# Mutating a nanobody against very short patch repair endonuclease

The target was bacterial very short patch repair endonuclease.

Target sequence: MVDTLTPAQRSERMSRIRSNNTKPEVALRKALHRLGFRFRLQGRRLVGKPDIVLPKHRTVIFVHGCFWHRHAGCKIATMPKSNTEFWAAKFRRNVARDASVIEQLQSAGWYVFVAWECDLGSPAKVAATADGIASAIRARAS

Starting nanobody (numbered sequentially along the chain): QVQLVESGGGLVQVGGSLRLSCVVSGSVSSMTLMGWYRQAPGKRREMVADILSDGNADYAGSVKGRFTISRDNAKKTSYLQMNNVKPEDTGVYYCRLLAFQLYWGQGTQVTVSS

A model of the two together, with the target as the first chain:
């Protein structure tokens, strides 16, 4: 009887431990705040519990880990070589949940953005991500 | 902006084959999951098959062994090869893309005749 975590499972647990107070999430919020956006804690009452909610703009932002949410074409989104059926099932559940959450939010009139962890890995990348989100929101307001 | 364009629908005889294609046009940064859904008259839209960017595919039980989904990431295209079709495969087939948002195609009719 063997009950061990794979390297990928251990990485995922460490990522989840950091997600509630992670630097990327906080950095993105600060960048959006500097651009004049104000956010609220209303995300805990919305489906999927979005990381950032911009009520004035009817917009939500998810900060997605690339491995867990299967960022296409990303080096971080590796496929574990052991326990392949377990990982395939786990990833499919995560992606299916993402699709369901996004569809429900869109149906309720919310705009949804995903910010990938790999696009939040430096102050320059965070600023560019925030600028892109701001531009998209402002373009829709016209 | 982002559009999903289906092609390849039409009339096919029971036991025959048909290949559906869905091309994603427009600027999209990530195509995590591509899929095919279908809706018969008076029924709810149901999943037929989907495929992750790494080629991992899943199928509804009713089509396993008869249908094959594939994707060409460079061409931003998914394919549904429908073999040994049955009357219950009749319906409108919709392409779906999960990227930073969820996108649907307009649908293409597949009619299986005896």
């Amino acid at each position: 009887m063997v009950d061990t975590l794979t390297p990928a499972q251990r990485s995922e647990r460490m990522s989840r431990i950091r997600s509630n107070n992670t630097k990327p999430e906080v950095a993105l919020r600060k960048a959006l705040h500097r651009l004049g956006f104000r956010f609220r804690l209303q995300g805990r009452r919305l489906v999927g519990k979005p990381d950032i909610v911009l009520p004035k703009h009817r917009t939500v932002i998810f900060v997605h880990g690339c491995f867990w949410h299967r960022h296409a074409g990303c080096k971080i989104a590796t496929m574990p070589k052991s326990n392949t059926e377990f990982w395939a099932a786990k990833f499919r559940r995560n992606v299916a949940r993402d699709a369901s959450v996004i569809e429900q939010l869109q149906s309720a009139g919310w705009y949804v953005f995903v910010a990938w962890e790999c696009d939040l890995g430096s102050p320059a990348k965070v600023a560019a991500t925030a600028d892109g989100i701001a531009s998209a929101i402002r373009a829709r307001a016209s | 902006q982002v559009q999903l364009v289906e092609s390849g629908g039409g009339l096919v005889q029971v036991g025959g084959s048909l290949r559906l294609s869905c091309v994603v046009s427009g600027s999209v940064s990530s195509m995590t999951l591509m899929g095919w859904y279908r809706q018969a008259p008076g029924k709810r839209r149901e999943m037929v098959a989907d495929i992750l960017s790494d080629g991992n595919a899943d199928y509804a039980g009713s089509v396993k062994g008869r249908f094959t989904i594939s994707r060409d990431n460079a061409k931003k295209t998914s394919y549904l090869q429908m073999n040994n079709v049955k009357p219950e495969d009749t319906g409108v087939y919709y392409c779906r893309l999960l990227a930073f948002q969820l996108y649907w195609g307009q649908g293409t009719q597949v009619t299986v005749s005896s």

Structures and binding changes alike were predicted by computer, not measured in the lab.

## Step 1: S53F

The binder's S53, in CDR2, rested against target A72. In this model, S53F appeared to leave the binder far better at binding the target, and it became the current lead. F53 kept A72 and also reached target R70, so the ring probably covered surface that serine could not. In CDR3, binder Q101 switched its hydrogen bond from target Q106 to the target V112 backbone, while the binder's L102 backbone took over Q106.

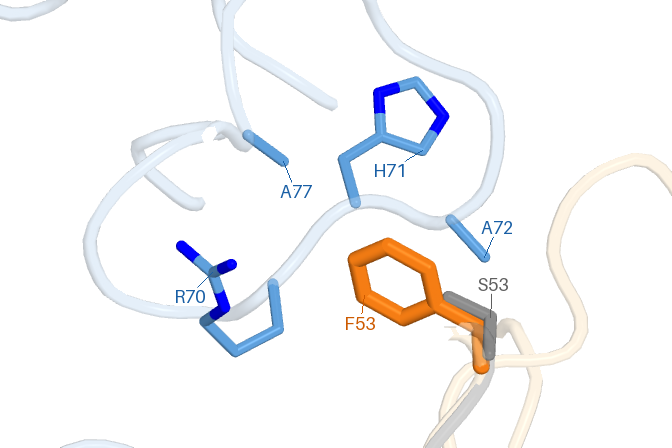
S53F beside target R70, H71, A72 and A77, with the old side chain gray, the new one orange and target residues blue. In every panel, a dashed line is a polar contact in that particular model; the text goes by what most predictions agree on, which may be fewer bonds.

## Step 2: L33Y+D54E

Binder L33 (CDR1) lay against target V95, while D54 (CDR2) only grazed target R70 and M79. The predicted effect of L33Y+D54E on binding was strongly unfavorable, and the pair was dropped. Y33 stayed on V95, and E54 formed a salt bridge with R70 and touched M79. However, binder F53 moved from R70 to target G73, and binder N56 lost a hydrogen bond to target R92. A new salt bridge evidently did not guarantee a net gain.

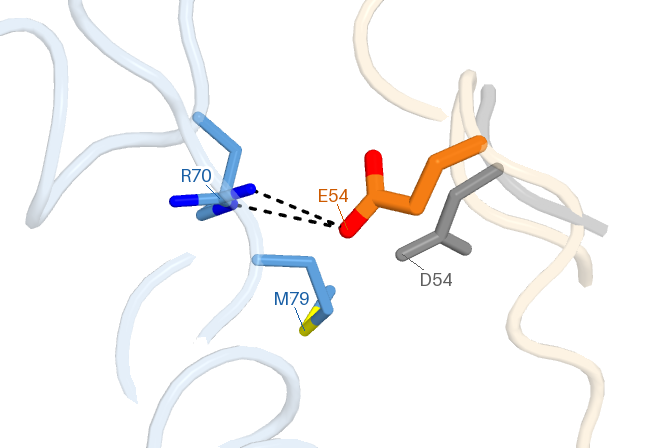
D54E with target R70 and M79.

## Step 3: L102H

Binder L102, in CDR3, leaned on target E103 and hydrogen-bonded to target Q106 through its backbone. The L102H variant's affinity was estimated to be far below that of the current lead, so leucine stayed. No reliable binding arrangement emerged, leaving no contacts to interpret. A polar ring may have been a poor substitute for leucine's nonpolar surface.

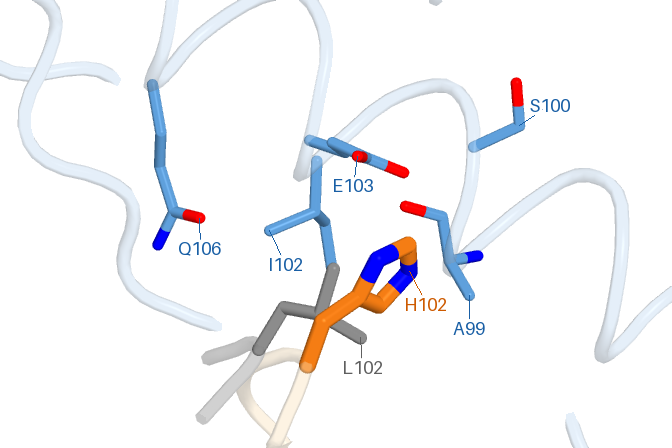
L102H with target A99, S100, I102, E103 and Q106.

## Step 4: F53I+D54S

Binder F53 covered target R70 and A72, and its neighbor D54 brushed target R70 and M79. In the model, F53I+D54S left the binder much worse at binding, and neither mutation was kept. The nanobody could not be placed with confidence. Loss of the ring was a plausible cause, although the two mutations were not separated.

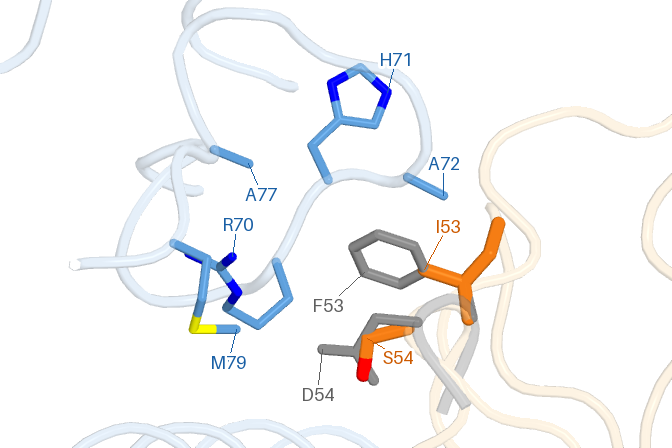
F53I+D54S with target R70, H71, A72, A77 and M79.

## Step 5: L33V

This mutation shortened binder L33, which touched target V95. The computed verdict on binding was strongly unfavorable, so L33 remained. V33 still reached V95, but binder T32 and L52 both lost it, and the backbone bond from binder L102 to target Q106 disappeared. Leucine may have maintained the spacing that let several side chains gather around V95.

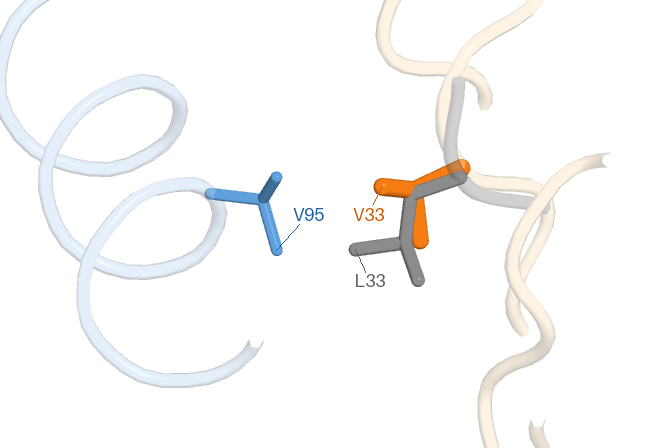
L33V with target V95.

## Step 6: L52V

Binder L52, in CDR2, also sat against target V95. Estimated affinity for L52V fell far below that of the current lead, and it was discarded. V52 left V95 and only skimmed target R92, suggesting that valine was too short to reach the hydrophobic patch. Binder Q101 also lost its contacts with target Y111.

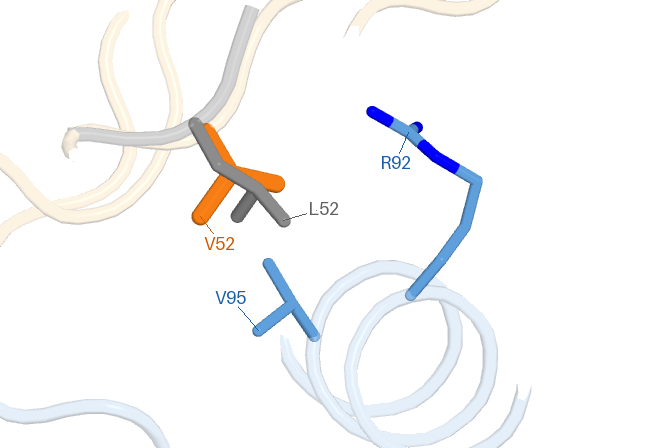
L52V with target R92 and V95.

## Step 7: L33F+F53L

Binder L33 contacted target V95, and F53 contacted target R70 and A72. As modelled, L33F+F53L made a far poorer binder, and the current lead stood. With no dependable pose, contacts could not explain the result. Both positions stayed hydrophobic, which suggested that shape mattered at one or both.

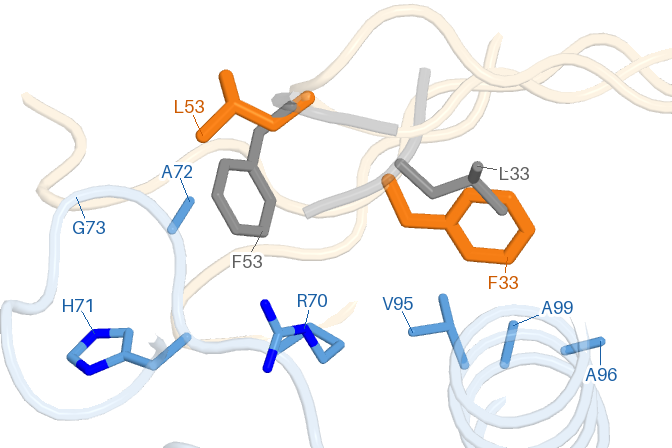
L33F+F53L with target residues including R70, A72, V95 and A99.

## Step 8: F53S+D58E

In CDR2, F53 lay over target R70 and A72, and D58 lay against target R92. The prediction for binding with F53S+D58E was strongly unfavorable, so both were set aside. E58 kept R92 and made a salt bridge to it, but S53 retained only A72, and binder Q101 returned from target V112 to Q106. Undoing step 1 probably contributed, though D58E's own effect remained unknown.

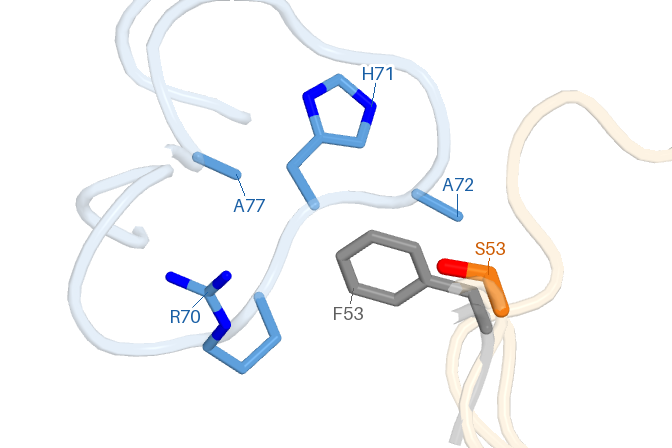
F53S with target R70, H71, A72 and A77.

## Step 9: D50L

Binder D50, in CDR2, formed a salt bridge with target R92. The D50L variant's estimated affinity was much lower than the current lead's, so aspartate stayed. L50 made only glancing contact with target A96. Binder N56 lost its backbone hydrogen bond to R92 and picked up target A88, while binder L52 gained target F91. These additions apparently could not compensate for removing a charge partner of R92.

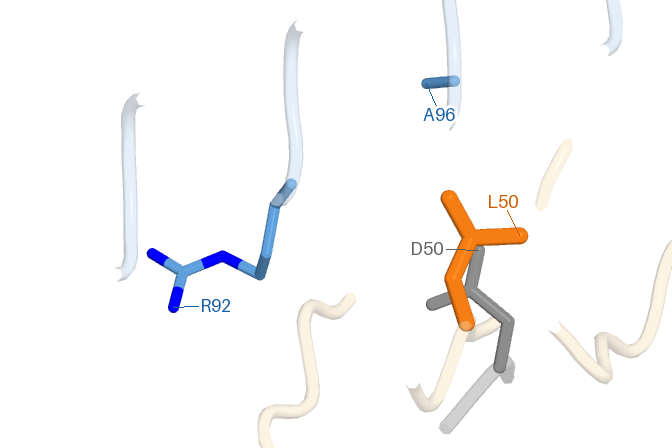
D50L with target R92 and A96.

## Step 10: S29R

Binder S29, in CDR1, scarcely reached target A72. In this model, S29R appeared to leave binding no better or worse, and it was not adopted. R29 found no consistent partner, as might be expected at the interface's edge. Binder Q101 lost target Y111 here too, hinting that this loss was not the main problem in step 6.

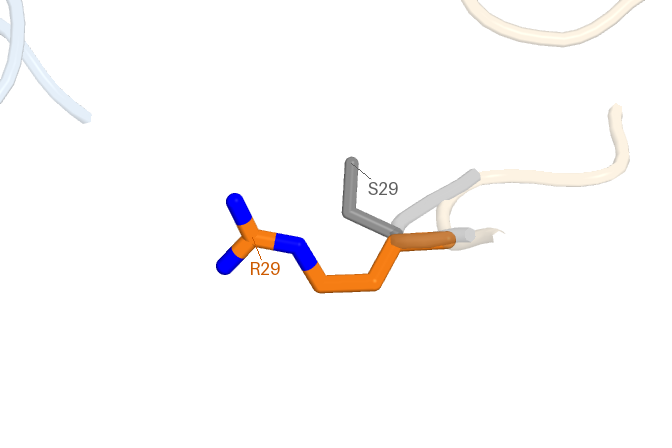
S29R, with no target residue near enough to draw.

## Step 11: T32A+F53S

Binder T32, in CDR1, hydrogen-bonded to the target R70 backbone and nestled against R70 and V95, while F53 touched target R70 and A72. The computed call on binding for T32A+F53S was strongly unfavorable, and the pair was rejected. No trustworthy pose was obtained. Removing both a hydroxyl and a ring may have loosened the hold on R70, but T32A's share could not be isolated.

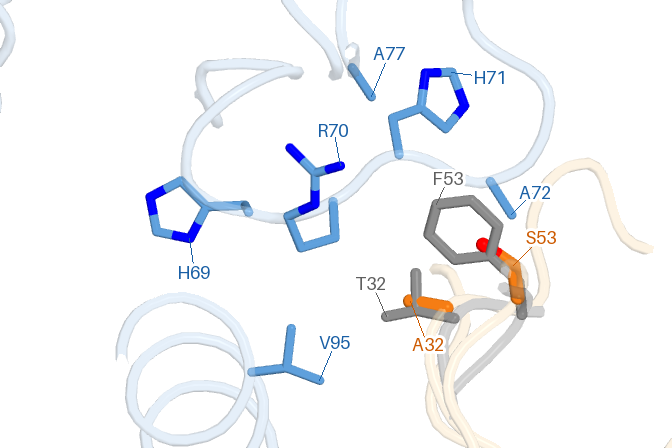
T32A+F53S with target H69, R70, H71, A72, A77 and V95.

## Step 12: L52M+F100L

Binder L52 touched target V95, and F100, in CDR3, rested on target F113. The L52M+F100L variant's affinity was estimated to be higher than that of the current lead, which it replaced. M52 spanned target R70, F91 and V95, while L100 settled on target V114. Binder S30 gained a hydrogen bond to target H71, and F53 slid from target R70 to G73. Methionine's flexible reach plausibly helped where valine had fallen short, but either mutation could have driven the gain.

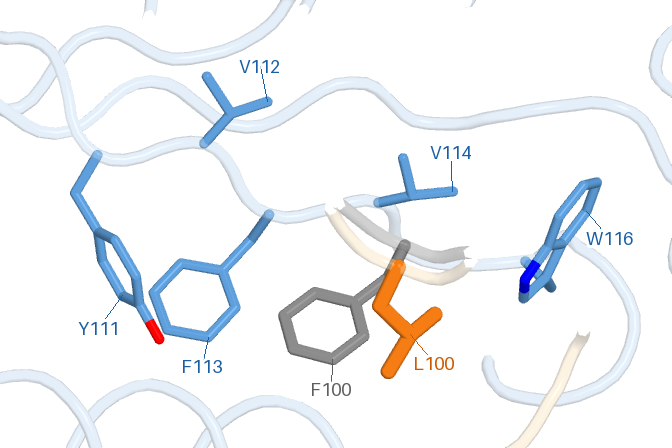
F100L with target Y111, V112, F113, V114 and W116.

## Step 13: D54Y+L102I

Binder D54 grazed target M79, while L102 contacted target A99 and E103 and bonded to target Q106 through its backbone. In the model, D54Y+L102I left the binder worse at binding, and it was not carried forward. Y54 brushed the target's loop residues from R70 to M79 without settling against them. The new isoleucine kept leucine's contacts and added the target's own I102. The contacts did not clearly explain the decline.

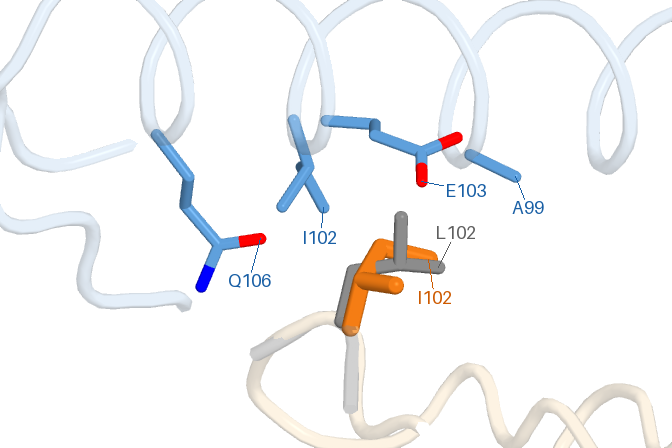
Binder L102I with target A99, I102, E103 and Q106.

## Step 14: L98F

Binder L98, in CDR3, sat against A99 on a target helix. The predicted effect of L98F on binding was strongly unfavorable, so leucine was retained. F98 spread across target V95, D98, A99 and I102. Meanwhile, binder S30 and L102 lost their hydrogen bonds to target H71 and Q106, and T32 lost its packing against target R70. The larger ring may have pushed other parts of the binder out of position.

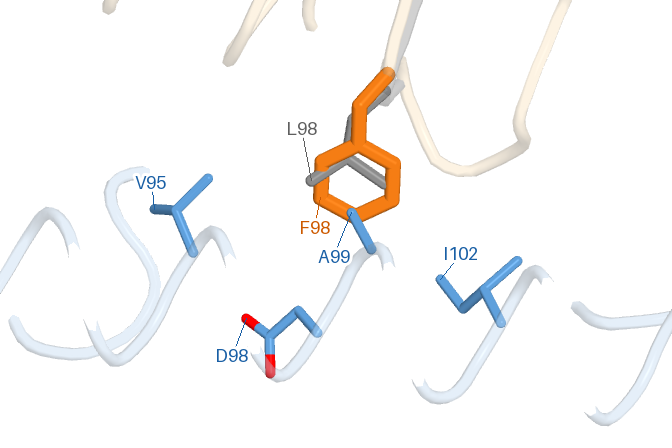
L98F with target V95, D98, A99 and I102.

## Step 15: L98F+Q101M

Binder L98 touched target A99, and Q101 now only skimmed target I102, Q106 and V112. Affinity for L98F+Q101M was estimated to be far below that of the current lead, which stayed in place. F98 made the same contacts as in step 14, M101 remained marginal, and binder S30 lost its hydrogen bonds to target H71 and W116. Q101M apparently did not offset the cost of the ring.

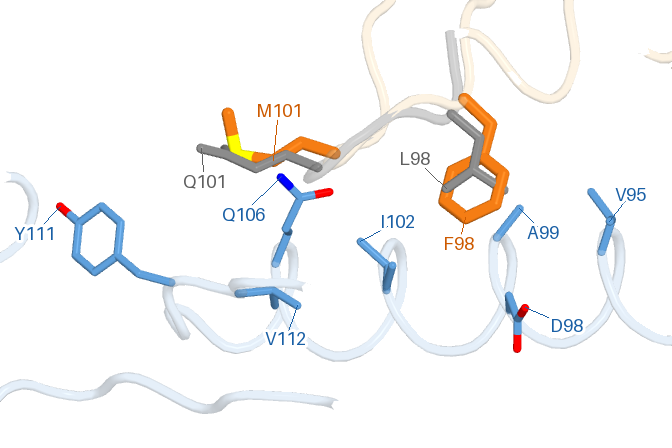
L98F+Q101M with target residues including V95, A99, I102, Q106 and V112.

## Step 16: D54E+L100G

Binder D54 lightly touched target M79, and L100 rested on target V114. In this model, D54E+L100G appeared to leave the binder better at binding, and both mutations were kept. E54 formed a salt bridge with target R70 and pressed against M79, probably thanks to glutamate's extra length. G100 only grazed the target, and binder S30 traded its hydrogen bonds to target H71 and W116 for one to the target A72 backbone.

Glycine may have let CDR3 relax, but neither mutation was tested alone. The same salt bridge had appeared in step 2, suggesting that L33Y or the different surrounding residues accounted for that setback.

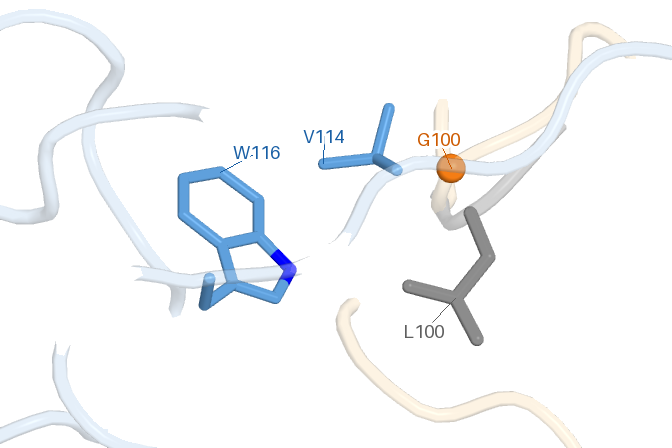
L100G with target V114 and W116.

## The final design

The best design overall carried L52M+S53F+D54E+F100G. It was predicted to bind far better than the starting nanobody, with a confidently modelled interface.

Final sequence: QVQLVESGGGLVQVGGSLRLSCVVSGSVSSMTLMGWYRQAPGKRREMVADIMFEGNADYAGSVKGRFTISRDNAKKTSYLQMNNVKPEDTGVYYCRLLAGQLYWGQGTQVTVSS

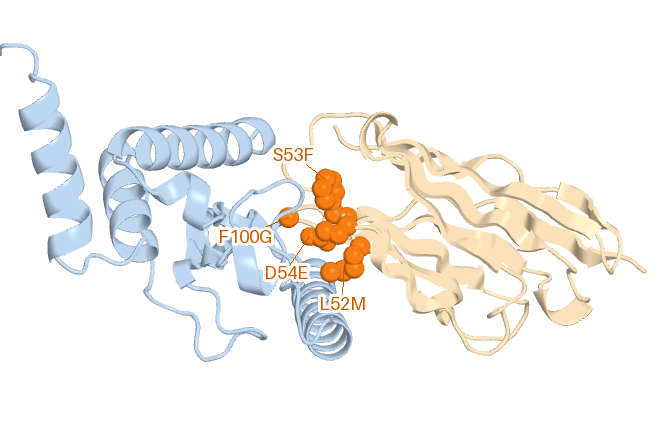
The final complex, with the target pale blue, the binder pale orange and side chains that differ from the start as orange spheres.

## What this target wants from a binder

The predictions favored a fitted nonpolar cluster around target V95 and A99, built from binder T32, L33, M52 and L98. Shortening position 33 or 52 to valine was costly, as was enlarging 98 to phenylalanine. Variants with rings at 33 also fared poorly, though each carried a second mutation. A ring was favored at binder position 53, over the target loop around A72.

The target's arginines were best matched by acidic and polar side chains. Binder D50 formed a salt bridge to target R92, with N56 and D58 alongside, and making it hydrophobic was strongly disfavored. Target R70 was met by binder E54 and a hydrogen bond from T32, although the evidence for both came from paired mutations.

In CDR3, the predictions preferred leucine to histidine at 102, against target E103, which also formed a salt bridge with binder R96. Position 100 needed no large side chain in the final context. Overall, the predictions argued against added bulk that gained local contacts while disturbing those elsewhere in the interface.